The binder covers one face of a helix in the PH domain of mouse signal-transducing adaptor protein 2. This surface is hydrophobic in the middle, carries glutamates toward both ends, and is bordered by a few strand residues.

Target sequence: HYYESFLEKKGPCDQDYRKFWAGLQGLAICFYNSNRDLQPLEKLDLRLFSKLRDEALLGSSRDTAYHFSLVLRDQEVKFKVESLESCEMWKGFILTVVELR

Starting binder, 87 residues: SEGDTIEALGVWATIVKKAFAAKTEKEFEEAAKELIGIVDGLSPPLKRLMKRNLENLYGLFEPNAGKPRYHWPLRIVEALLELLNSQ

Co-folded model of the target and the binder:
């Protein structure tokens, strides 16, 4: 994987966030039940990338989660990240691999 | 190429890590100087790629300029774009 971390994901049909081990490889983000699993539970296809949205945060020290969303064709998948650095790493890496495709 | 992708991601990871590590003016100045040296040393194709990536990142950061956590990263992005625009 080019980058990997725990990542909470909420797809368009989901009612709440679910925590995955996520890995960026090629033009896909693979989601695993744990960081020890070899087979992904889900994949997001970045060939369908439309845009990345930076979610509004309160900007207070009480905010323990950072958000962004990914629009793939016409579906929006929402993410929560536990650190600002990891959030910006995911956003920057996604933009990089999509730009280089 | 795969090699170009790996190099680009490595440089980008360094930019992100140092930009978000800076919490003071002095830390910003040190990070900016180091990153300017790294970016200035890139090949022309990689400089063009980094410029595009920084322009995209600027578009994401700039609407958040009033938020404290984006203050130093935004200044880092601006410094690197100033370098690349001067070349």
């Amino acid at each position: 994987h080019y980058y990997e971390s725990f990542l909470e994901k909420k797809g368009p049909c989901d009612q709440d966030y679910r925590k995955f081990w996520a890995g960026l490889q090629g033009l896909a983000i693979c989601f695993y039940n744990s960081n020890r699993d070899l087979q992904p539970l889900e994949k997001l296809d970045l060939r369908l990338f439309s845009k990345l949205r930076d979610e509004a945060l309160l900007g207070s020290s009480r905010d323990t989660a950072y958000h962004f969303s990914l629009v793939l064709r016409d579906q929006e998948v929402k993410f929560k990240v536990e650190s600002l650095e990891s959030c910006e790493m995911w956003k920057g890496f996604i933009l990089t691999v999509v730009e280089l495709r | 190429s795969e090699g170009d992708t790996i190099e680009a991601l490595g440089v980008w990871a360094t930019i992100v890590k140092k930009a978000f590590a800076a919490k003071t003016e002095k830390e910003f100045e040190e990070a900016a100087k180091e990153l300017i040296g790294i970016v200035d040393g890139l090949s022309p194709p990689l400089k063009r790629l980094m410029k595009r990536n920084l322009e995209n990142l600027y578009g994401l950061f700039e609407p958040n300029a009033g938020k404290p956590r984006y203050h130093w990263p935004l200044r880092i992005v601006e410094a690197l774009l100033e370098l690349l625009n001067s070349q």

The binder's helix 1 lies across target Met89, Gly92 and Phe93, helix 3 reaches target Glu99 and Leu100, and helix 4 meets target Tyr66 and Leu84. All structures and outcomes here come from prediction, not measurement. Each design is compared with its parent sequence, the best one so far.

## Design 1: Position 45

Changing Pro45 to Lys is predicted to boost binding greatly. The proline in helix 3 has no stable partner, whereas lysine rests against target Leu100. Elsewhere, binder Trp12 gains a hydrogen bond to the target Glu88 backbone, while binder Asn53 loses one to target Thr96. Longer reach and a more regular helix may both contribute. This becomes the parent sequence.

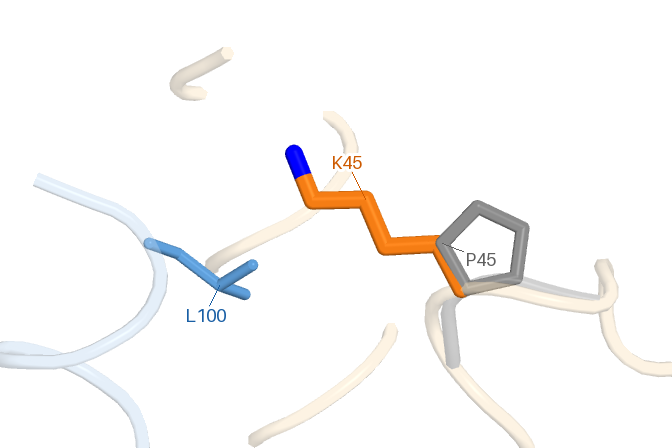
Pro45 to Lys near target Leu100, with the old binder overlaid on the new pose (old side chain gray, new orange, target blue). These views use one predicted model apiece and draw its polar contacts as dashes; the text counts only contacts that most of the models share.

## Design 2: Position 46

Leu46 to Trp is strongly disfavored by the calculation. The leucine touches target Leu100, and with tryptophan the binder cannot be placed reliably. The ring may be too bulky, but there are no trustworthy contacts to confirm that.

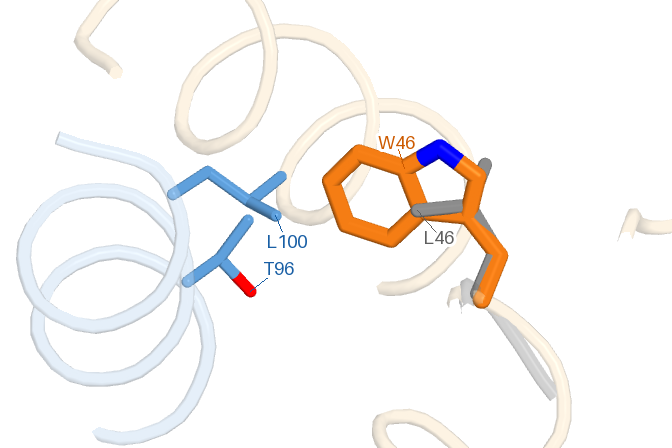
Leu46 to Trp, overlaid on the earlier pose, with target Thr96 and Leu100.

## Design 3: Position 70

With Tyr70 to Phe, the modelled interface deteriorates. This helix 4 ring keeps target Leu84 and adds target Leu57, so the contacts do not explain the cost of removing the hydroxyl.

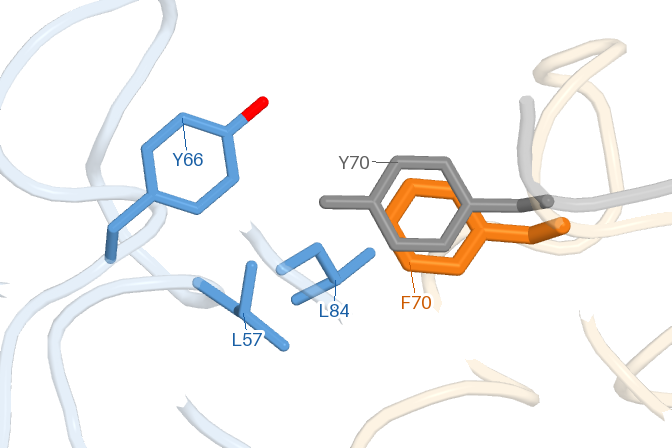
Tyr70 to Phe with target Leu57, Tyr66 and Leu84.

## Design 4: Position 17

Lys17 to Glu is predicted to be harmless but no better, and is not kept. Both side chains lie against target Met89, suggesting that this helix 1 contact depends little on charge.

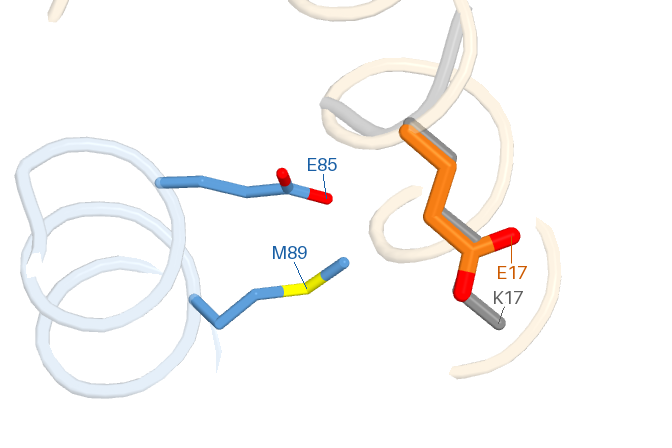
Lys17 to Glu beside target Glu85 and Met89.

## Design 5: Positions 45, 49 and 69

Lys45 to Arg, Leu49 to Val and Arg69 to Glu together improve the modelled interface. Arg45 stays on target Leu100, and Val49 retains target Thr96, Glu99 and Leu100, while Glu69 gives up a hydrogen bond to target Tyr66. Binder Asn53 gains hydrogen bonds to target Thr96 and the Gly92 backbone, and binder Asn56 meets target Leu95. Helix 3 may be seating better, though no single substitution can take the credit. All three are carried forward.

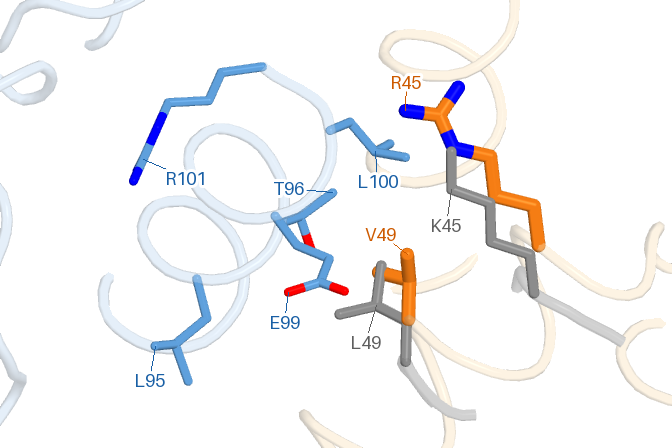
Leu49 to Val and Lys45 to Arg near target Thr96, Glu99 and Leu100.

## Design 6: Positions 45, 67 and 69

The calculation is indifferent to Arg45 to Lys, Lys67 to Gln and Glu69 to Gln. Lysine still reaches target Leu100, loop position 67 has no lasting contact, and position 69 only grazes target Tyr66 and Leu84. The parent sequence stands.

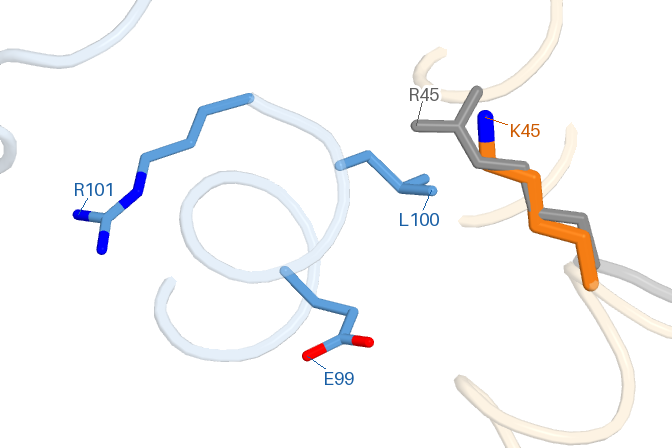
Arg45 to Lys with target Glu99, Leu100 and Arg101.

## Design 7: Position 67

Lys67 to Arg is predicted to diminish binding. Neither residue holds a contact with the target. Binder Asn56 loses target Leu95, but how a conservative loop substitution would cause that is unclear.

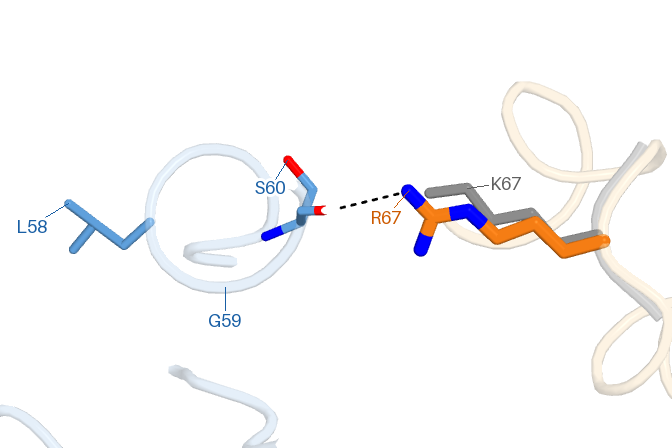
Lys67 to Arg with target Leu58, Gly59 and Ser60.

## Design 8: Positions 8, 20 and 61

Combining Ala8 to Leu, Phe20 to Trp and Phe61 to Ile is predicted to be very harmful. Leu8 engages target Thr96 and Leu100, but Trp20 loses target Glu85, and Ile61 leaves target Leu84 and Glu88. Binder Val49 also slips off target Thr96 and Leu100, so the packing seems disturbed at both ends of the site.

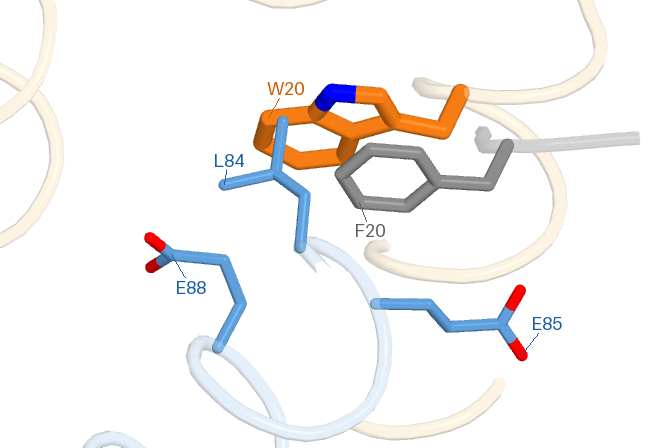
Phe20 to Trp beside target Leu84, Glu85 and Glu88.

## Design 9: Positions 4, 12 and 56

With Asp4 to Met, Trp12 to Ile and Asn56 to Phe, the modelled interface deteriorates sharply. Met4 settles on target Leu100 as binder Arg45 and Leu46 leave it, and Phe56 adds target Leu52. Ile12 still covers target Gly92 and Phe93 but has no indole NH to bond with the Glu88 backbone. That loss is a plausible cause, though it is not tested alone.

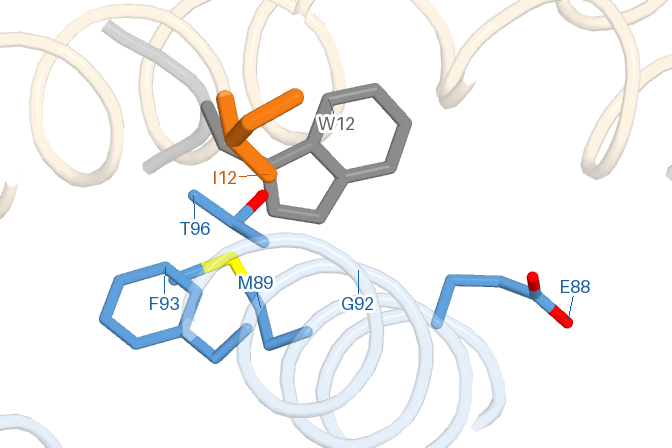
Trp12 to Ile with target Glu88, Gly92 and Phe93.

## Design 10: Positions 9, 45 and 56

Leu9 to Tyr, Arg45 to Val and Asn56 to His are heavily disfavored as a set. Tyr9 adds target Leu24 to the leucine's contacts, and His56 keeps target Leu95. The short Val45 scarcely reaches target Leu100, which binder Leu46 also loses. Poorer coverage there and crowding at position 9 could both matter.

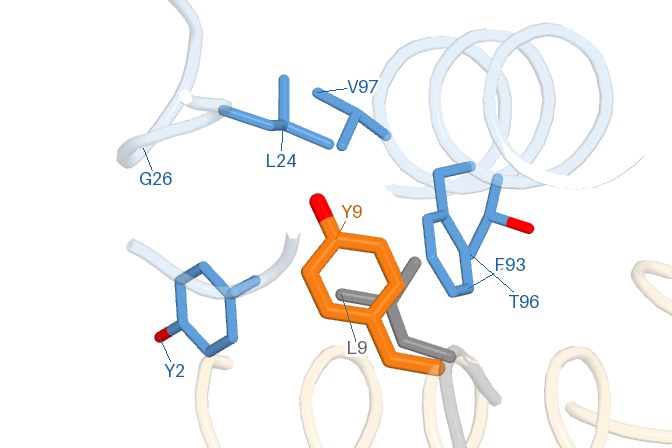
Leu9 to Tyr among target Tyr2, Leu24, Phe93, Thr96 and Val97.

## Design 11: Positions 20, 53 and 60

Phe20 to Asp, Asn53 to Thr and Leu60 to Asn leave predicted binding about level and are not kept. Asp20 puts negative charge beside target Glu85 and Glu88, Thr53 loses the asparagine's hydrogen bonds, and Asn60 stays on target Asp54. A new salt bridge from binder Lys17 to target Glu85 and a hydrogen bond from binder Glu69 to target Tyr66 may compensate.

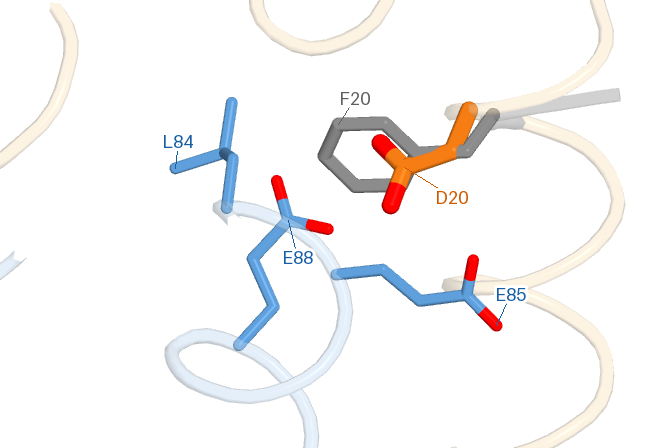
Phe20 to Asp beside target Leu84, Glu85 and Glu88.

## Design 12: Positions 9, 17 and 68

Leu9 to Phe, Lys17 to Glu and Pro68 to Ala are predicted to diminish binding greatly. Phe9 adds target Leu24, Glu17 keeps target Met89, and binder Leu60 loses target Asp54. Position 68 stays off the interface. Since Glu17 alone is neutral in design 4, suspicion falls on the bulk of Phe9 or on losing a proline that may shape helix 4.

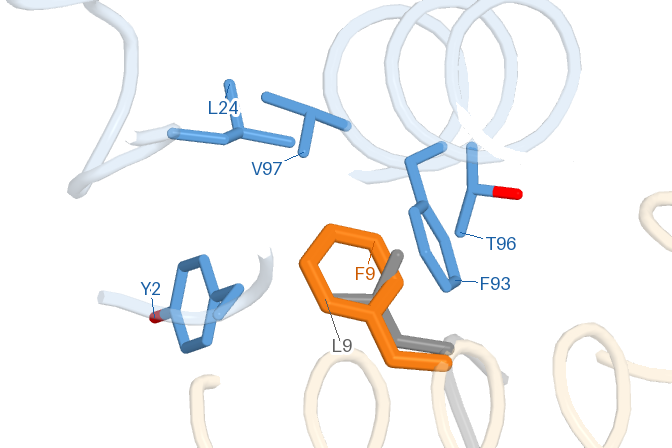
Leu9 to Phe among target Tyr2, Leu24, Phe93 and Val97.

## Design 13: Position 45

On its own, Arg45 to Val is predicted to be harmful. Valine only brushes target Leu100, binder Leu46 loses that residue, and binder Phe61 loses target Leu84. With lysine and arginine favored over proline and valine, this position appears to need a long side chain that suits a helix.

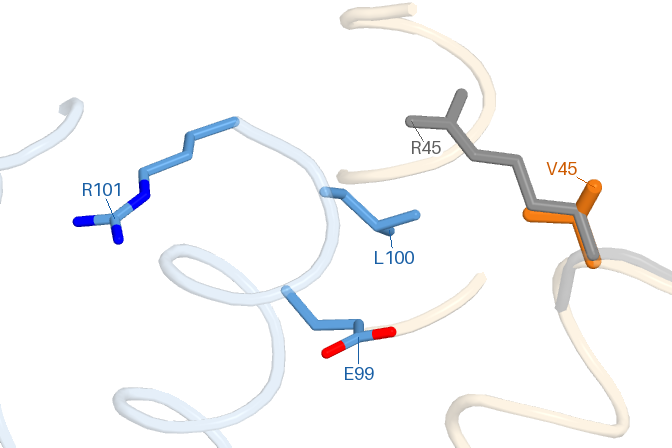
Arg45 to Val with target Glu99, Leu100 and Arg101.

## Design 14: Position 57

Leu57 to Ser is predicted to be helpful. On helix 3, the leucine merely leans on target Glu88, whereas serine hydrogen-bonds to it. Binder Glu69 also gains a hydrogen bond to target Tyr66. A small hydroxyl probably suits the carboxylate better than a hydrocarbon does. Ser57 joins the parent sequence.

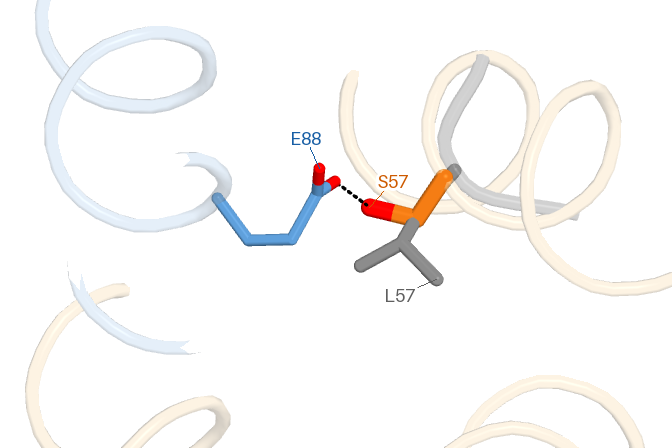
Leu57 to Ser beside target Glu88.

## Design 15: Position 49

Val49 to Tyr is disfavored by the calculation. Tyrosine keeps target Glu99 and Leu100 but loses Thr96, and binder Arg45 and Leu46 both come off target Leu100. The ring probably crowds its neighbors.

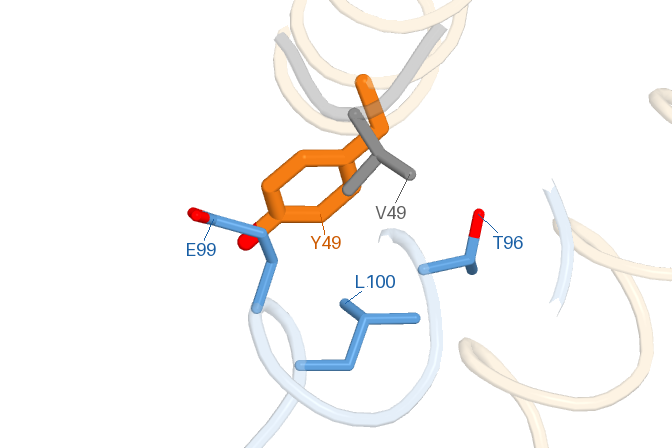
Val49 to Tyr with target Thr96, Glu99 and Leu100.

## Design 16: Position 52

Changing Arg52 to Lys makes no appreciable difference to the prediction. Both form a salt bridge with target Glu99, so either positive group seems to serve. Arginine stays.

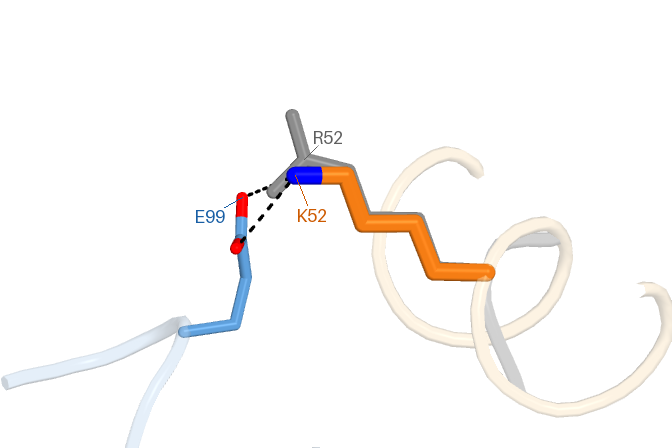
Arg52 to Lys beside target Glu99.

## Design 17: Position 60

Leu60 to Arg is computed to be neutral and is not adopted. Leucine simply touches target Asp54, while arginine forms salt bridges with target Asp54 and Glu88 and a hydrogen bond to the His67 backbone. Repulsion from nearby target Lys91, and binder Thr5 losing target Tyr2, may cancel these gains.

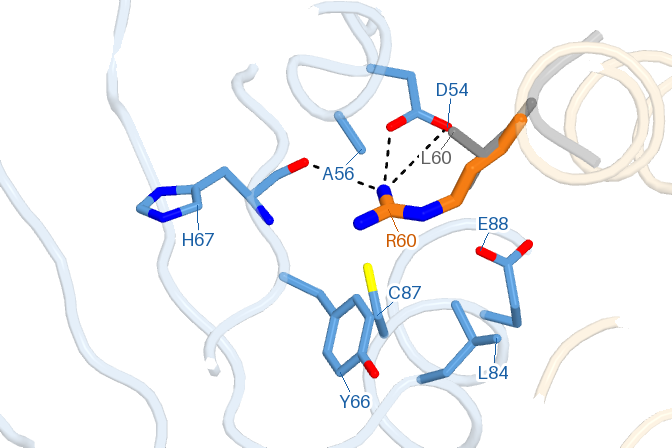
Leu60 to Arg with target Asp54, His67 and Glu88.

## Design 18: Position 17

In the current parent sequence, Lys17 to Glu is again predicted to be harmless. Lysine lies on target Met89, while glutamate only skims target Met89 and Glu85, which suggests the contact contributes little. Lysine is retained.

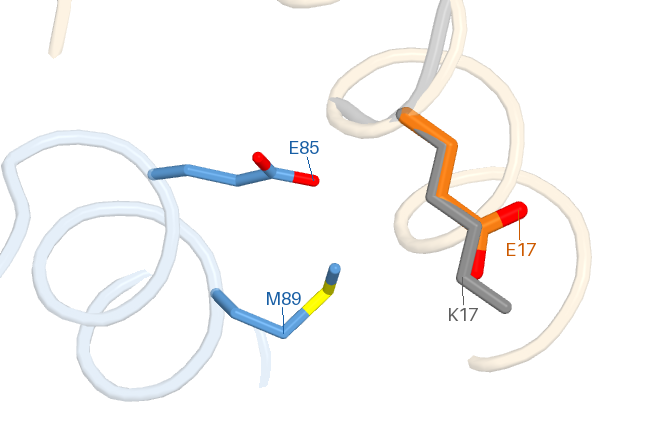
Lys17 to Glu near target Glu85 and Met89.

## Design 19: Positions 9, 13 and 70

With Leu9 to Phe, Ala13 to Leu and Tyr70 to Arg, the modelled interface deteriorates. Phe9 adds target Leu24, Leu13 trades target Phe93 for Met89, and Arg70 keeps target Leu84. Binder Thr5 loses target Tyr2. The added bulk may shift helix 1, but the three effects cannot be separated.

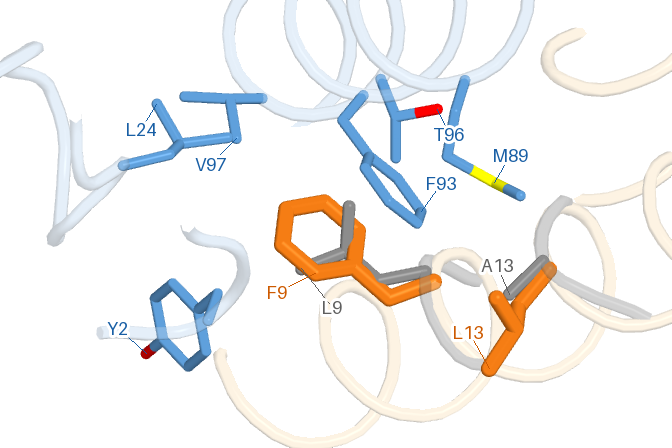
Leu9 to Phe and Ala13 to Leu with target Tyr2, Leu24, Met89 and Phe93.

## What the target wants

Design 14 is the best overall, with a confidently modelled interface and far better predicted binding than the start. It carries Pro45 to Arg, Leu49 to Val, Leu57 to Ser and Arg69 to Glu.

Final sequence: SEGDTIEALGVWATIVKKAFAAKTEKEFEEAAKELIGIVDGLSPRLKRVMKRNLENSYGLFEPNAGKPEYHWPLRIVEALLELLNSQ

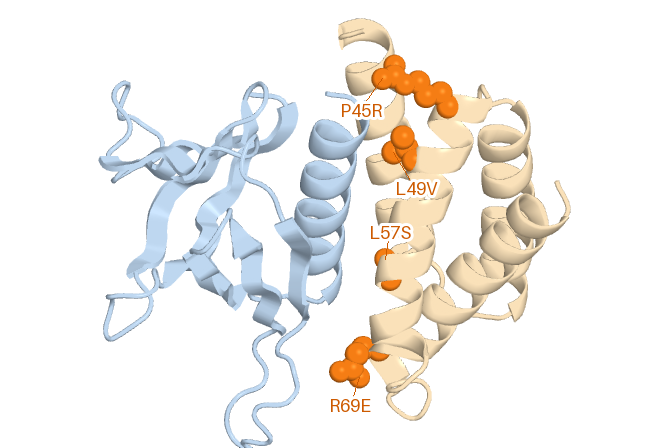
The final complex, target pale blue and binder pale orange, with side chains that differ from the start as orange spheres.

On binder helix 1, the predictions favor keeping Leu9, Trp12 and Ala13 over the hydrophobic patch around target Phe93, although these positions are only varied in combinations. Around target Leu100, they favor a long Arg or Lys at binder position 45, leucine at 46 and a compact aliphatic residue at 49. The target's glutamates suit polar partners: a positive residue at binder position 52 for Glu99, and serine at 57 for Glu88. Binder Phe61 and Tyr70 cover target Leu84, with tyrosine preferred to phenylalanine at 70.

Binder positions 17 and 60 tolerate changes of charge. The predictions disfavor proline or valine at 45, large rings at 46 and 49 (and possibly 9), and arginine at 67. Bulky residues often add a contact of their own while their neighbors lose theirs, so each substitution is best judged across the whole interface.